# Shaping a nanobody against a DUF1018 protein

The starting design is a 122-residue nanobody, modelled against a DUF1018 domain-containing protein from Alphaproteobacteria. Every structure and outcome here is a computational prediction; none comes from an assay.

Target: MGLDDDDYRCMLRDRYGVQSAKDLNPEDVRDLLAHCAKVGALSSGKGWQGRPQPSEDRKPMINKIIKLSDLLGRLGEGKTFLRYADGIAKAMFFRGEENVEIFVEHLTSSQLHKVVTALIVQCKREKVQGFIE

Starting nanobody: QVQLAESGGGLVQAGGSLRLSCAASGRTSRLGDMGWFRQAPGKERDFVAGISWSGGSTYYADSVKGRFTITRDNYKNTLYLQMDSLKPEDTAVYYCKGLYQYEEDGPYIYVWGQGTLVTVSS

Computed backbone of the complex, before any changes:
Amino acid sequence: MGLDDDDYRCMLRDRYGVQSAKDLNPEDVRDLLAHCAKVGALSSGKGWQGRPQPSEDRKPMINKIIKLSDLLGRLGEGKTFLRYADGIAKAMFFRGEENVEIFVEHLTSSQLHKVVTALIVQCKREKVQGFIE
Amino acid sequence: QVQLAESGGGLVQAGGSLRLSCAASGRTSRLGDMGWFRQAPGKERDFVAGISWSGGSTYYADSVKGRFTITRDNYKNTLYLQMDSLKPEDTAVYYCKGLYQYEEDGPYIYVWGQGTLVTVSS
């Protein structure tokens, strides 16, 4: 789960108003399990300090975004690595959210597919060679 | 959605202390882990300290460990950074950052506050 015992007990109190999971009704148990799975996947202390780690099933699309960005000449270095693609994602999915920082690794597979498509369209506009649709 | 607002920055002499606050408003139930970052003039934002959404796990950059303490109050929806034994090297704009679930059942993203300036004079 990615939660220690103190985190877990505080979450039970704050989210459900109970001292122990044994006191949860069945719907709250399902919500707890879904919440823990999502938080545990995202909230390791190491993972959120920079670019998040994508799940294995999303890595192929992340790698394709890297390759397309490189072919467009828009792959940066260090903290600017995927800044161009991140900007596309922010404009597509988080329009008007000034205080949001998004990395393409935050996106769902459906959202990643849309970013890949946008990059392919840009490659065609610039007549870039060597990409695979 | 959620807004983060830092306060408590200011001018302090080396060896002194300050306490920063980060007040969260809006959909605060969607905030996860939170942390403090800082940006010195001409430098990138650097990690300072992080805390799990429940307050049970904390993480610190080596440069501040033993001097800074991160806490959060889930009742007040406020994140704190107690900074003791301040050094001139701690001079920076300090930012609050949170993991935030933008849509129900969606992924967590990062949200930032606007920053508060801390200046430590020698």
């Amino acid at each position: 789960m990615g939660l220690d015992d103190d985190d877990y007990r505080c979450m039970l109190r704050d989210r459900y108003g109970v001292q122990s999971a044994k006191d949860l009704n069945p719907e709250d148990v399902r919500d707890l399990l879904a919440h823990c799975a999502k938080v545990g996947a995202l909230s390791s202390g190491k993972g959120w300090q920079g670019r998040p780690q994508p799940s294995e099933d999303r890595k192929p699309m992340i790698n394709k975004i890297i390759k397309l960005s490189d072919l467009l000449g828009r792959l940066g270095e260090g903290k600017t690595f995927l800044r161009y693609a991140d900007g596309i994602a922010k404009a597509m999915f988080f329009r008007g959210e000034e205080n949001v920082e998004i990395f393409v690794e935050h996106l769902t597979s459906s959202q990643l597919h849309k970013v890949v498509t946008a990059l392919i369209v840009q490659c065609k506009r610039e007549k870039v060679q060597g990409f695979i649709e | 959605q959620v807004q983060l607002a830092e306060s408590g920055g200011g001018l302090v002499q080396a060896g002194g202390s300050l306490r920063l606050s980060c007040a969260a408003s809006g959909r605060t139930s969607r905030l996860g882990d939170m942390g403090w970052f800082r940006q010195a003039p001409g430098k990138e934002r650097d990690f300072v300290a992080g805390i799990s959404w429940s307050g049970g796990s904390t993480y610190y950059a080596d440069s501040v460990k033993g001097r800074f303490t991160i806490t959060r109050d889930n009742y007040k929806n406020t994140l704190y950074l107690q900074m003791d034994s301040l050094k001139p090297e701690d001079t920076a704009v300090y930012y609050c950052k949170g993991l935030y679930q933008y849509e129900e059942d969606g992924p967590y993203i990062y949200v930032w506050g606007q920053g508060t300036l801390v200046t430590v004079s020698s």

Numbering runs sequentially along each chain, not by an antibody scheme. The binder's CDR3 loop lies against target Trp48 and a patch stretching from target Phe94 to His106. CDR2 reaches the target's N-terminal region, while framework Trp112 hydrogen-bonds to target Asn99 and Glu101. Each candidate makes substitutions in the best design so far and is compared with it.

## Arg53, Asp54 and Pro101

In CDR2, Trp53 rests on target Leu3, Met11 and His35, and Ser54 on target Asp7. CDR3's Gln101 grazes target Lys38. Are arginine in place of Trp53, aspartate in place of Ser54 and proline in place of Gln101 positive, negative or null for affinity?

Negative, the prediction says, and no reliable pose emerges. Lost aromatic packing or repulsion from target Asp7 could contribute, but neither is tested alone.

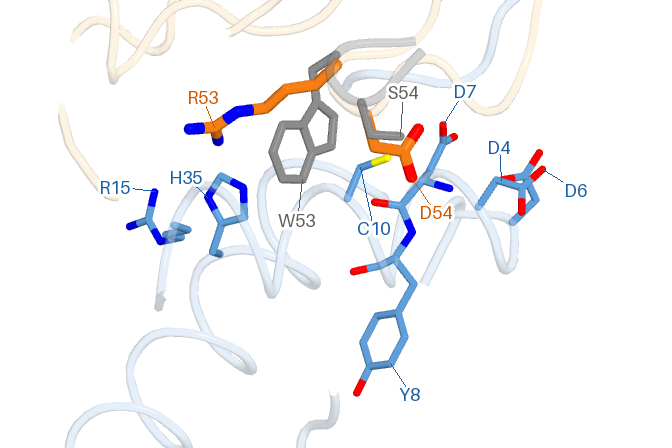
Arginine at 53 and aspartate at 54, overlaid on the earlier pose near target Asp7 and His35, with old side chains gray, new ones orange and target residues blue. In every panel, a dashed line is a polar contact in that particular model; the discussion ignores those that don't recur across predictions.

## Asp110

CDR3's Tyr110 lies against target Trp48, Glu101, Phe103 and His106, and hydrogen-bonds to the target backbone at Trp48, Gly50 and Glu101. How does predicted affinity change with aspartate in place of Tyr110?

It falls sharply, and the binder cannot be placed with confidence. Aspartate probably fails to fill the ring's space while bringing negative charge close to target Glu101.

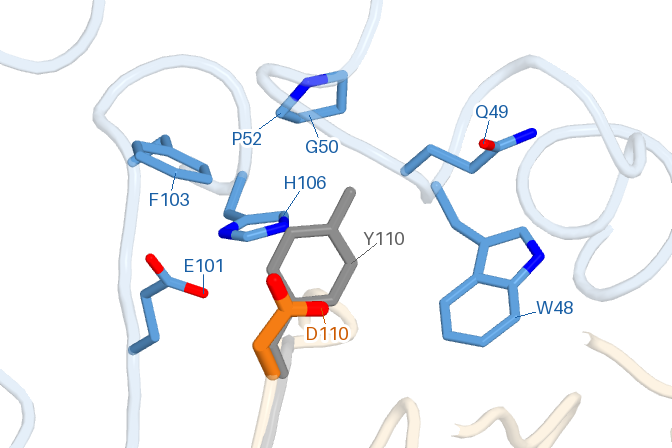
Aspartate at 110, overlaid on the earlier pose beside target Trp48, Glu101, Phe103 and His106.

## Tyr55, Val105 and Leu107

CDR2's Gly55 brushes target Asp7. In CDR3, Asp105 makes a backbone hydrogen bond with target Lys38, and Pro107 leans on target His106. Would you expect tyrosine in place of Gly55, valine in place of Asp105 and leucine in place of Pro107 to push affinity up or down?

Far down, in the model, with no dependable pose. Glycine and proline often shape loops, so replacing them may distort both CDRs.

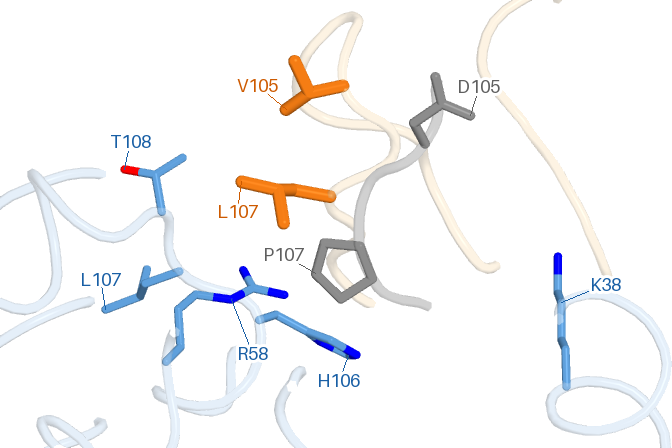
Leucine at 107 and valine at 105, with target Lys38 and His106.

## Leu33, Tyr105 and Leu109

CDR1's Asp33 touches target Ser43, Asp105 bonds to target Lys38, and CDR3's Ile109 nestles among target Phe94, Val100, Ile102 and His106. Do leucine in place of Asp33, tyrosine in place of Asp105 and leucine in place of Ile109 improve complementarity?

No, predicted binding worsens and the pose is uncertain. Leucine's different branching might fit the hydrophobic patch poorly, though either companion substitution could be responsible.

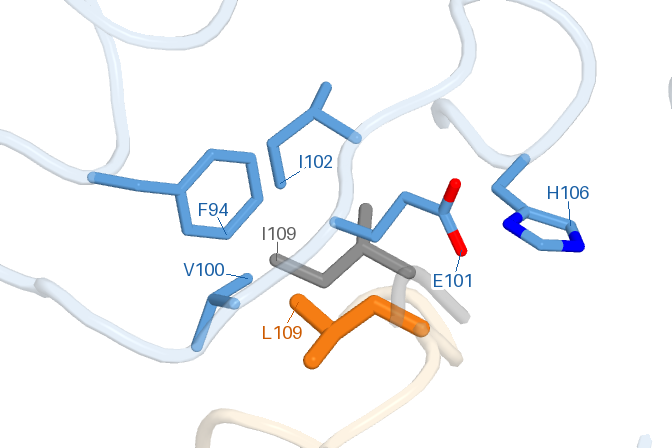
Leucine at 109, with target Phe94, Val100, Ile102 and His106.

## Ile34, Thr97 and Asn110

CDR1's Met34 skims target Trp48. CDR3's Lys97 packs against that tryptophan, bonds to its backbone and forms a salt bridge with target Glu101, which Tyr110 also contacts. Do isoleucine in place of Met34, threonine in place of Lys97 and asparagine in place of Tyr110 improve binding, or are they a liability?

They are a large predicted liability, leaving no trustworthy pose. Removing a salt-bridging charge and a well-packed ring together is a plausible cause.

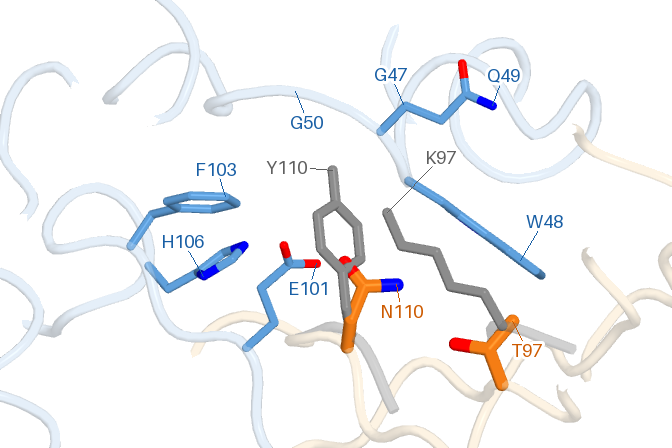
Asparagine at 110 and threonine at 97, with target Trp48, Glu101 and Phe103.

## Ala33

Say we put alanine in place of Asp33, the CDR1 neighbor of target Ser43. Gain, loss or no real change?

No real change is predicted. The pose shifts, Ala33 meets target Trp48, and binder Trp53 leaves target Leu3 and Met11. The carboxylate appears dispensable, and the starting design is kept.

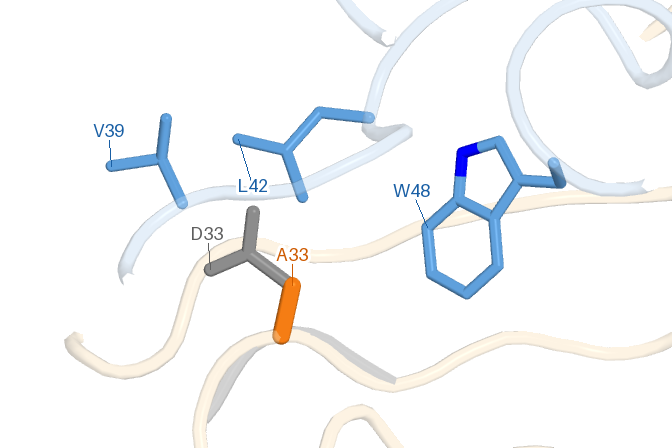
Alanine at 33 near target Val39, Leu42 and Trp48, with the old binder overlaid on the new pose.

## Trp99

CDR3's Leu99 sits against target Trp48. Would you rate tryptophan in place of Leu99 as positive, negative or null?

Most likely null, by prediction. The larger ring contacts target His106 instead, and binder Tyr108 loses target Leu42. This looks like an even trade, so leucine stays.

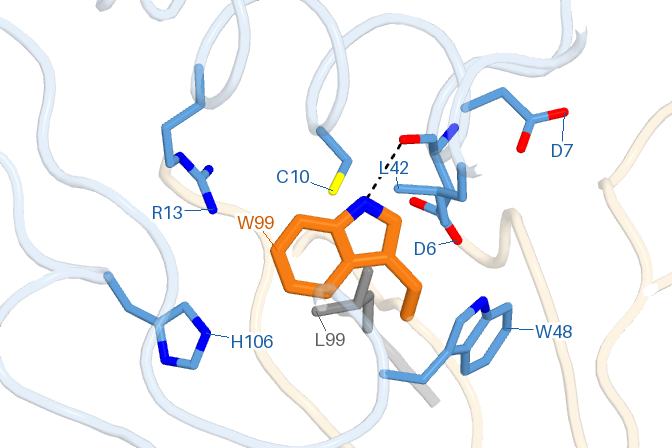
Tryptophan at 99, with target Leu42, Trp48 and His106.

## Trp102

CDR3's Tyr102 lies on target Phe94 and Glu97, hydrogen-bonding to the latter. What happens to predicted affinity with tryptophan in place of Tyr102?

It rises, making this the best design so far. Tryptophan keeps both neighbors and adds target Val100, while binder Asp33 parts from target Ser43. Wider hydrophobic coverage apparently outweighs the lost hydrogen bond.

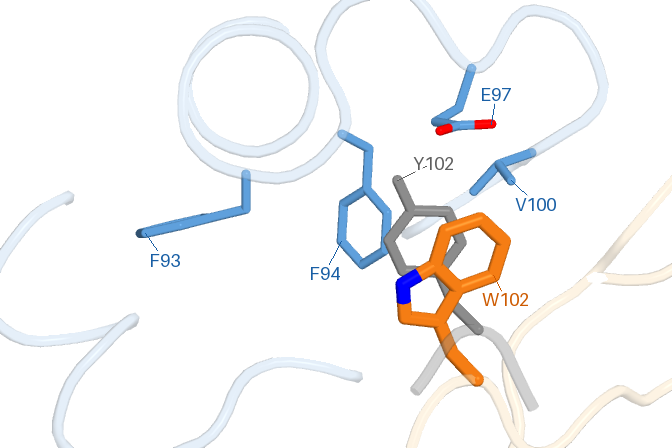
Tryptophan at 102, with target Phe94, Glu97 and Val100.

## Phe59

CDR2's Tyr59 rests on target Gly45. In your view, does phenylalanine in place of Tyr59 move affinity up or down?

Neither direction, the model suggests. The ring moves to target Ser43 and Ser44, and binder Ser54 loses a hydrogen bond to target Asp7. The hydroxyl seems to matter little, and the substitution is not kept.

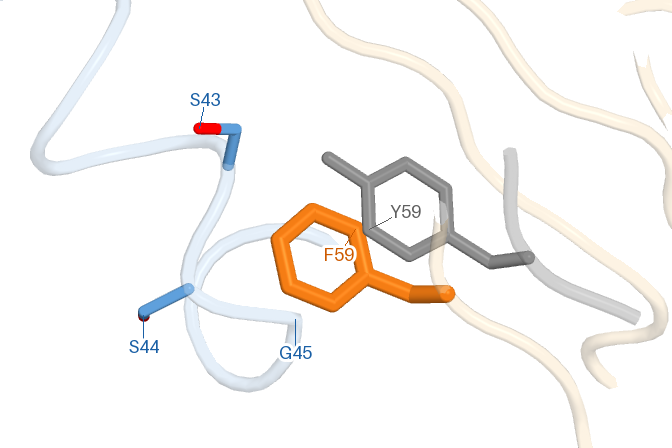
Phenylalanine at 59, with target Ser43, Ser44 and Gly45.

## Gln104, Arg110 and Asp111

In CDR3, Glu104 has no steady partner, Tyr110 fits among target Trp48, Glu101, Phe103 and His106, and Val111 brushes target Asn99 and Val100. Is the fit improved by glutamine in place of Glu104, arginine in place of Tyr110 and aspartate in place of Val111?

No, predicted binding is much worse, with no reliable pose. Arginine may be a poor stand-in for the ring, and aspartate may repel the target's nearby glutamates.

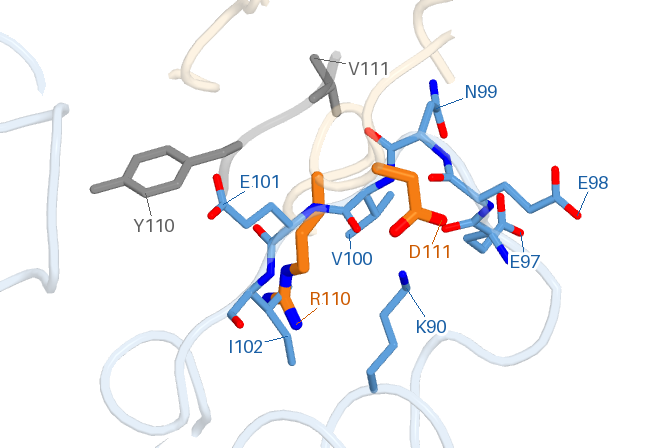
Arginine at 110 and aspartate at 111, overlaid on the earlier pose near target Asn99, Val100 and Glu101.

## Tyr51, Arg59 and Val109

CDR2's Ile51 makes no lasting contact, Tyr59 touches target Gly45, and Ile109 occupies the patch around target Phe94 and Val100. Are tyrosine in place of Ile51, arginine in place of Tyr59 and valine in place of Ile109 a help or a liability?

They greatly improve predicted binding, and all three carry forward. Tyr51 and Arg59 only graze target Trp48, while Val109 retains target Phe94 and Val100. The pose shifts: binder Lys97 loses its bond to target Trp48, and binder Pro107 gains target Phe94, Leu107 and Gln111. The smaller valine may let CDR3 settle differently, but no single substitution can take the credit.

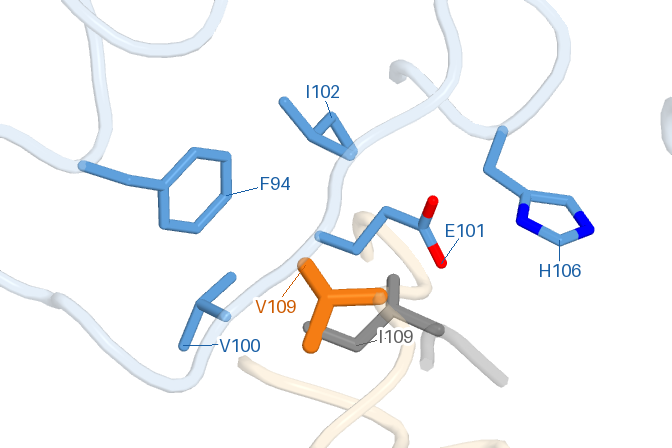
Valine at 109, with target Phe94, Val100, Ile102 and His106.

## Ser107

Pro107 now packs against target Phe94, Leu107, Thr108 and Gln111. Suppose we put serine in place of Pro107: gain, loss or no real change?

A large predicted loss. The pose moves, and serine finds no steady partner. Proline probably supplies both a nonpolar surface and a rigid bend that small, polar serine cannot.

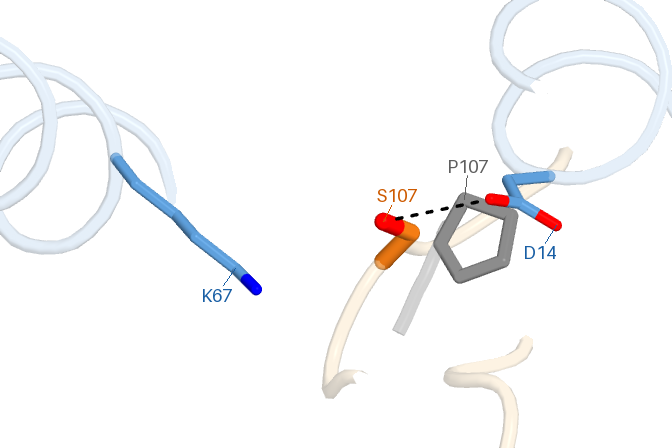
Serine at 107 with target Asp14 and Lys67, the old binder overlaid on the new pose.

## Arg53, Tyr59 and Pro101

Trp53 and Gln101 now lack steady target contacts, and Arg59 skims target Trp48. How would you rate arginine in place of Trp53, tyrosine in place of Arg59 and proline in place of Gln101: positive, negative or null?

Positive, by prediction, giving a new best design so far. In a shifted pose, the restored Tyr59 packs against target Trp48, a possible source of the gain. Contacts reveal no role for Arg53 or Pro101, which remain clear of the target. Both appeared in the first candidate, so a substitution's fate can depend on its context.

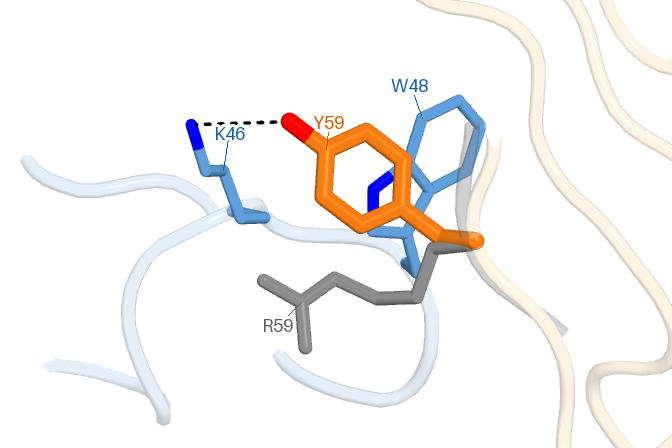
Tyrosine at 59, with target Lys46 and Trp48.

## Asn108, Leu109 and Leu110

In CDR3, Tyr108 leans on target His106, Val109 on target Phe94 and Val100, and Tyr110 on target Phe103 and His106. How does predicted affinity respond to asparagine in place of Tyr108, leucine in place of Val109 and leucine in place of Tyr110?

It drops steeply, and no credible pose remains. Losing two rings while enlarging the residue between them probably disrupts this segment's fit.

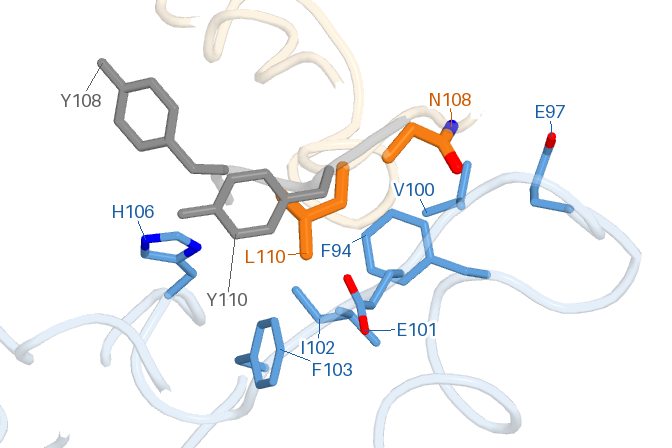
Leucine at 110 and asparagine at 108, overlaid on the earlier pose near target Phe103 and His106.

## Leu35, Phe108 and Ile111

CDR1's Gly35 lightly touches target Trp48, Tyr108 rests on target His106, and Val111 grazes target Asn99. Do you think leucine in place of Gly35, phenylalanine in place of Tyr108 and isoleucine in place of Val111 push affinity up or down?

Neither way, it seems from the model, so none is kept. Leu35 packs against target Trp48, Ile111 stays peripheral, and Phe108 adds a backbone hydrogen bond to target His106. Binder Tyr110 stops packing on that histidine, perhaps offsetting the gains.

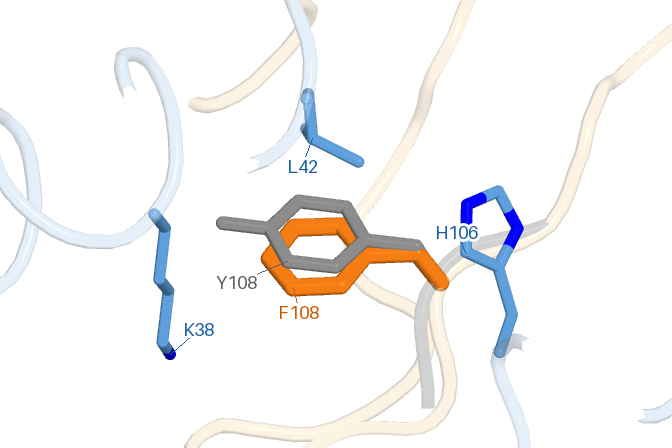
Phenylalanine at 108 near target Lys38, Leu42 and His106, with the old binder overlaid on the new pose.

## What this target wants

The best design overall carries Tyr51, Arg53, Pro101, Trp102 and Val109. Its interface is confidently modelled, and its predicted binding far exceeds the starting design's.

Final nanobody: QVQLAESGGGLVQAGGSLRLSCAASGRTSRLGDMGWFRQAPGKERDFVAGYSRSGGSTYYADSVKGRFTITRDNYKNTLYLQMDSLKPEDTAVYYCKGLYPWEEDGPYVYVWGQGTLVTVSS

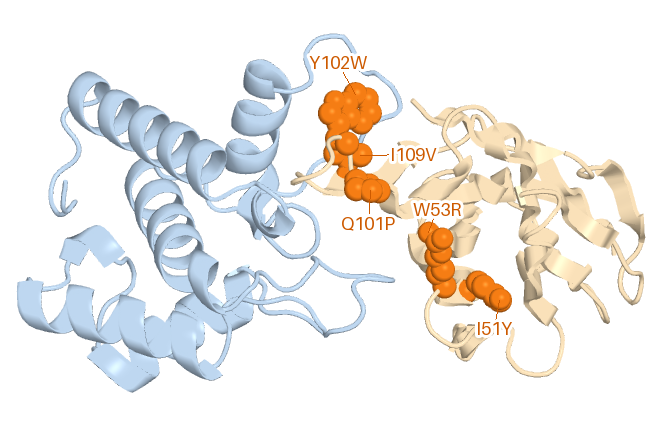
The final complex, with the target pale blue, the binder pale orange and side chains that differ from the start as orange spheres.

The predictions favor a CDR3 that covers target Phe94 and Val100 with nonpolar surface: a broad tryptophan at binder position 102, proline at 107 and a compact valine at 109, though valine is never tested alone. They also favor aromatic rings at binder 108 and 110, against target His106 and Phe103.

Around this core, the backbones of binder Tyr110 and Trp112 pair with target Glu101 and Asn99. Binder Phe47 and Tyr59 pack against target Trp48, and framework Glu44 and Asp46 form salt bridges with target Lys79.

The clearest things to avoid in the binder are aspartate at 110 and serine at 107, each a large predicted loss on its own. Every candidate replacing Tyr110 fares much worse, and both with leucine at 109 lose ground, although those two carry other substitutions. Extra contacts alone do not ensure a predicted gain, since one made here often accompanies another lost nearby.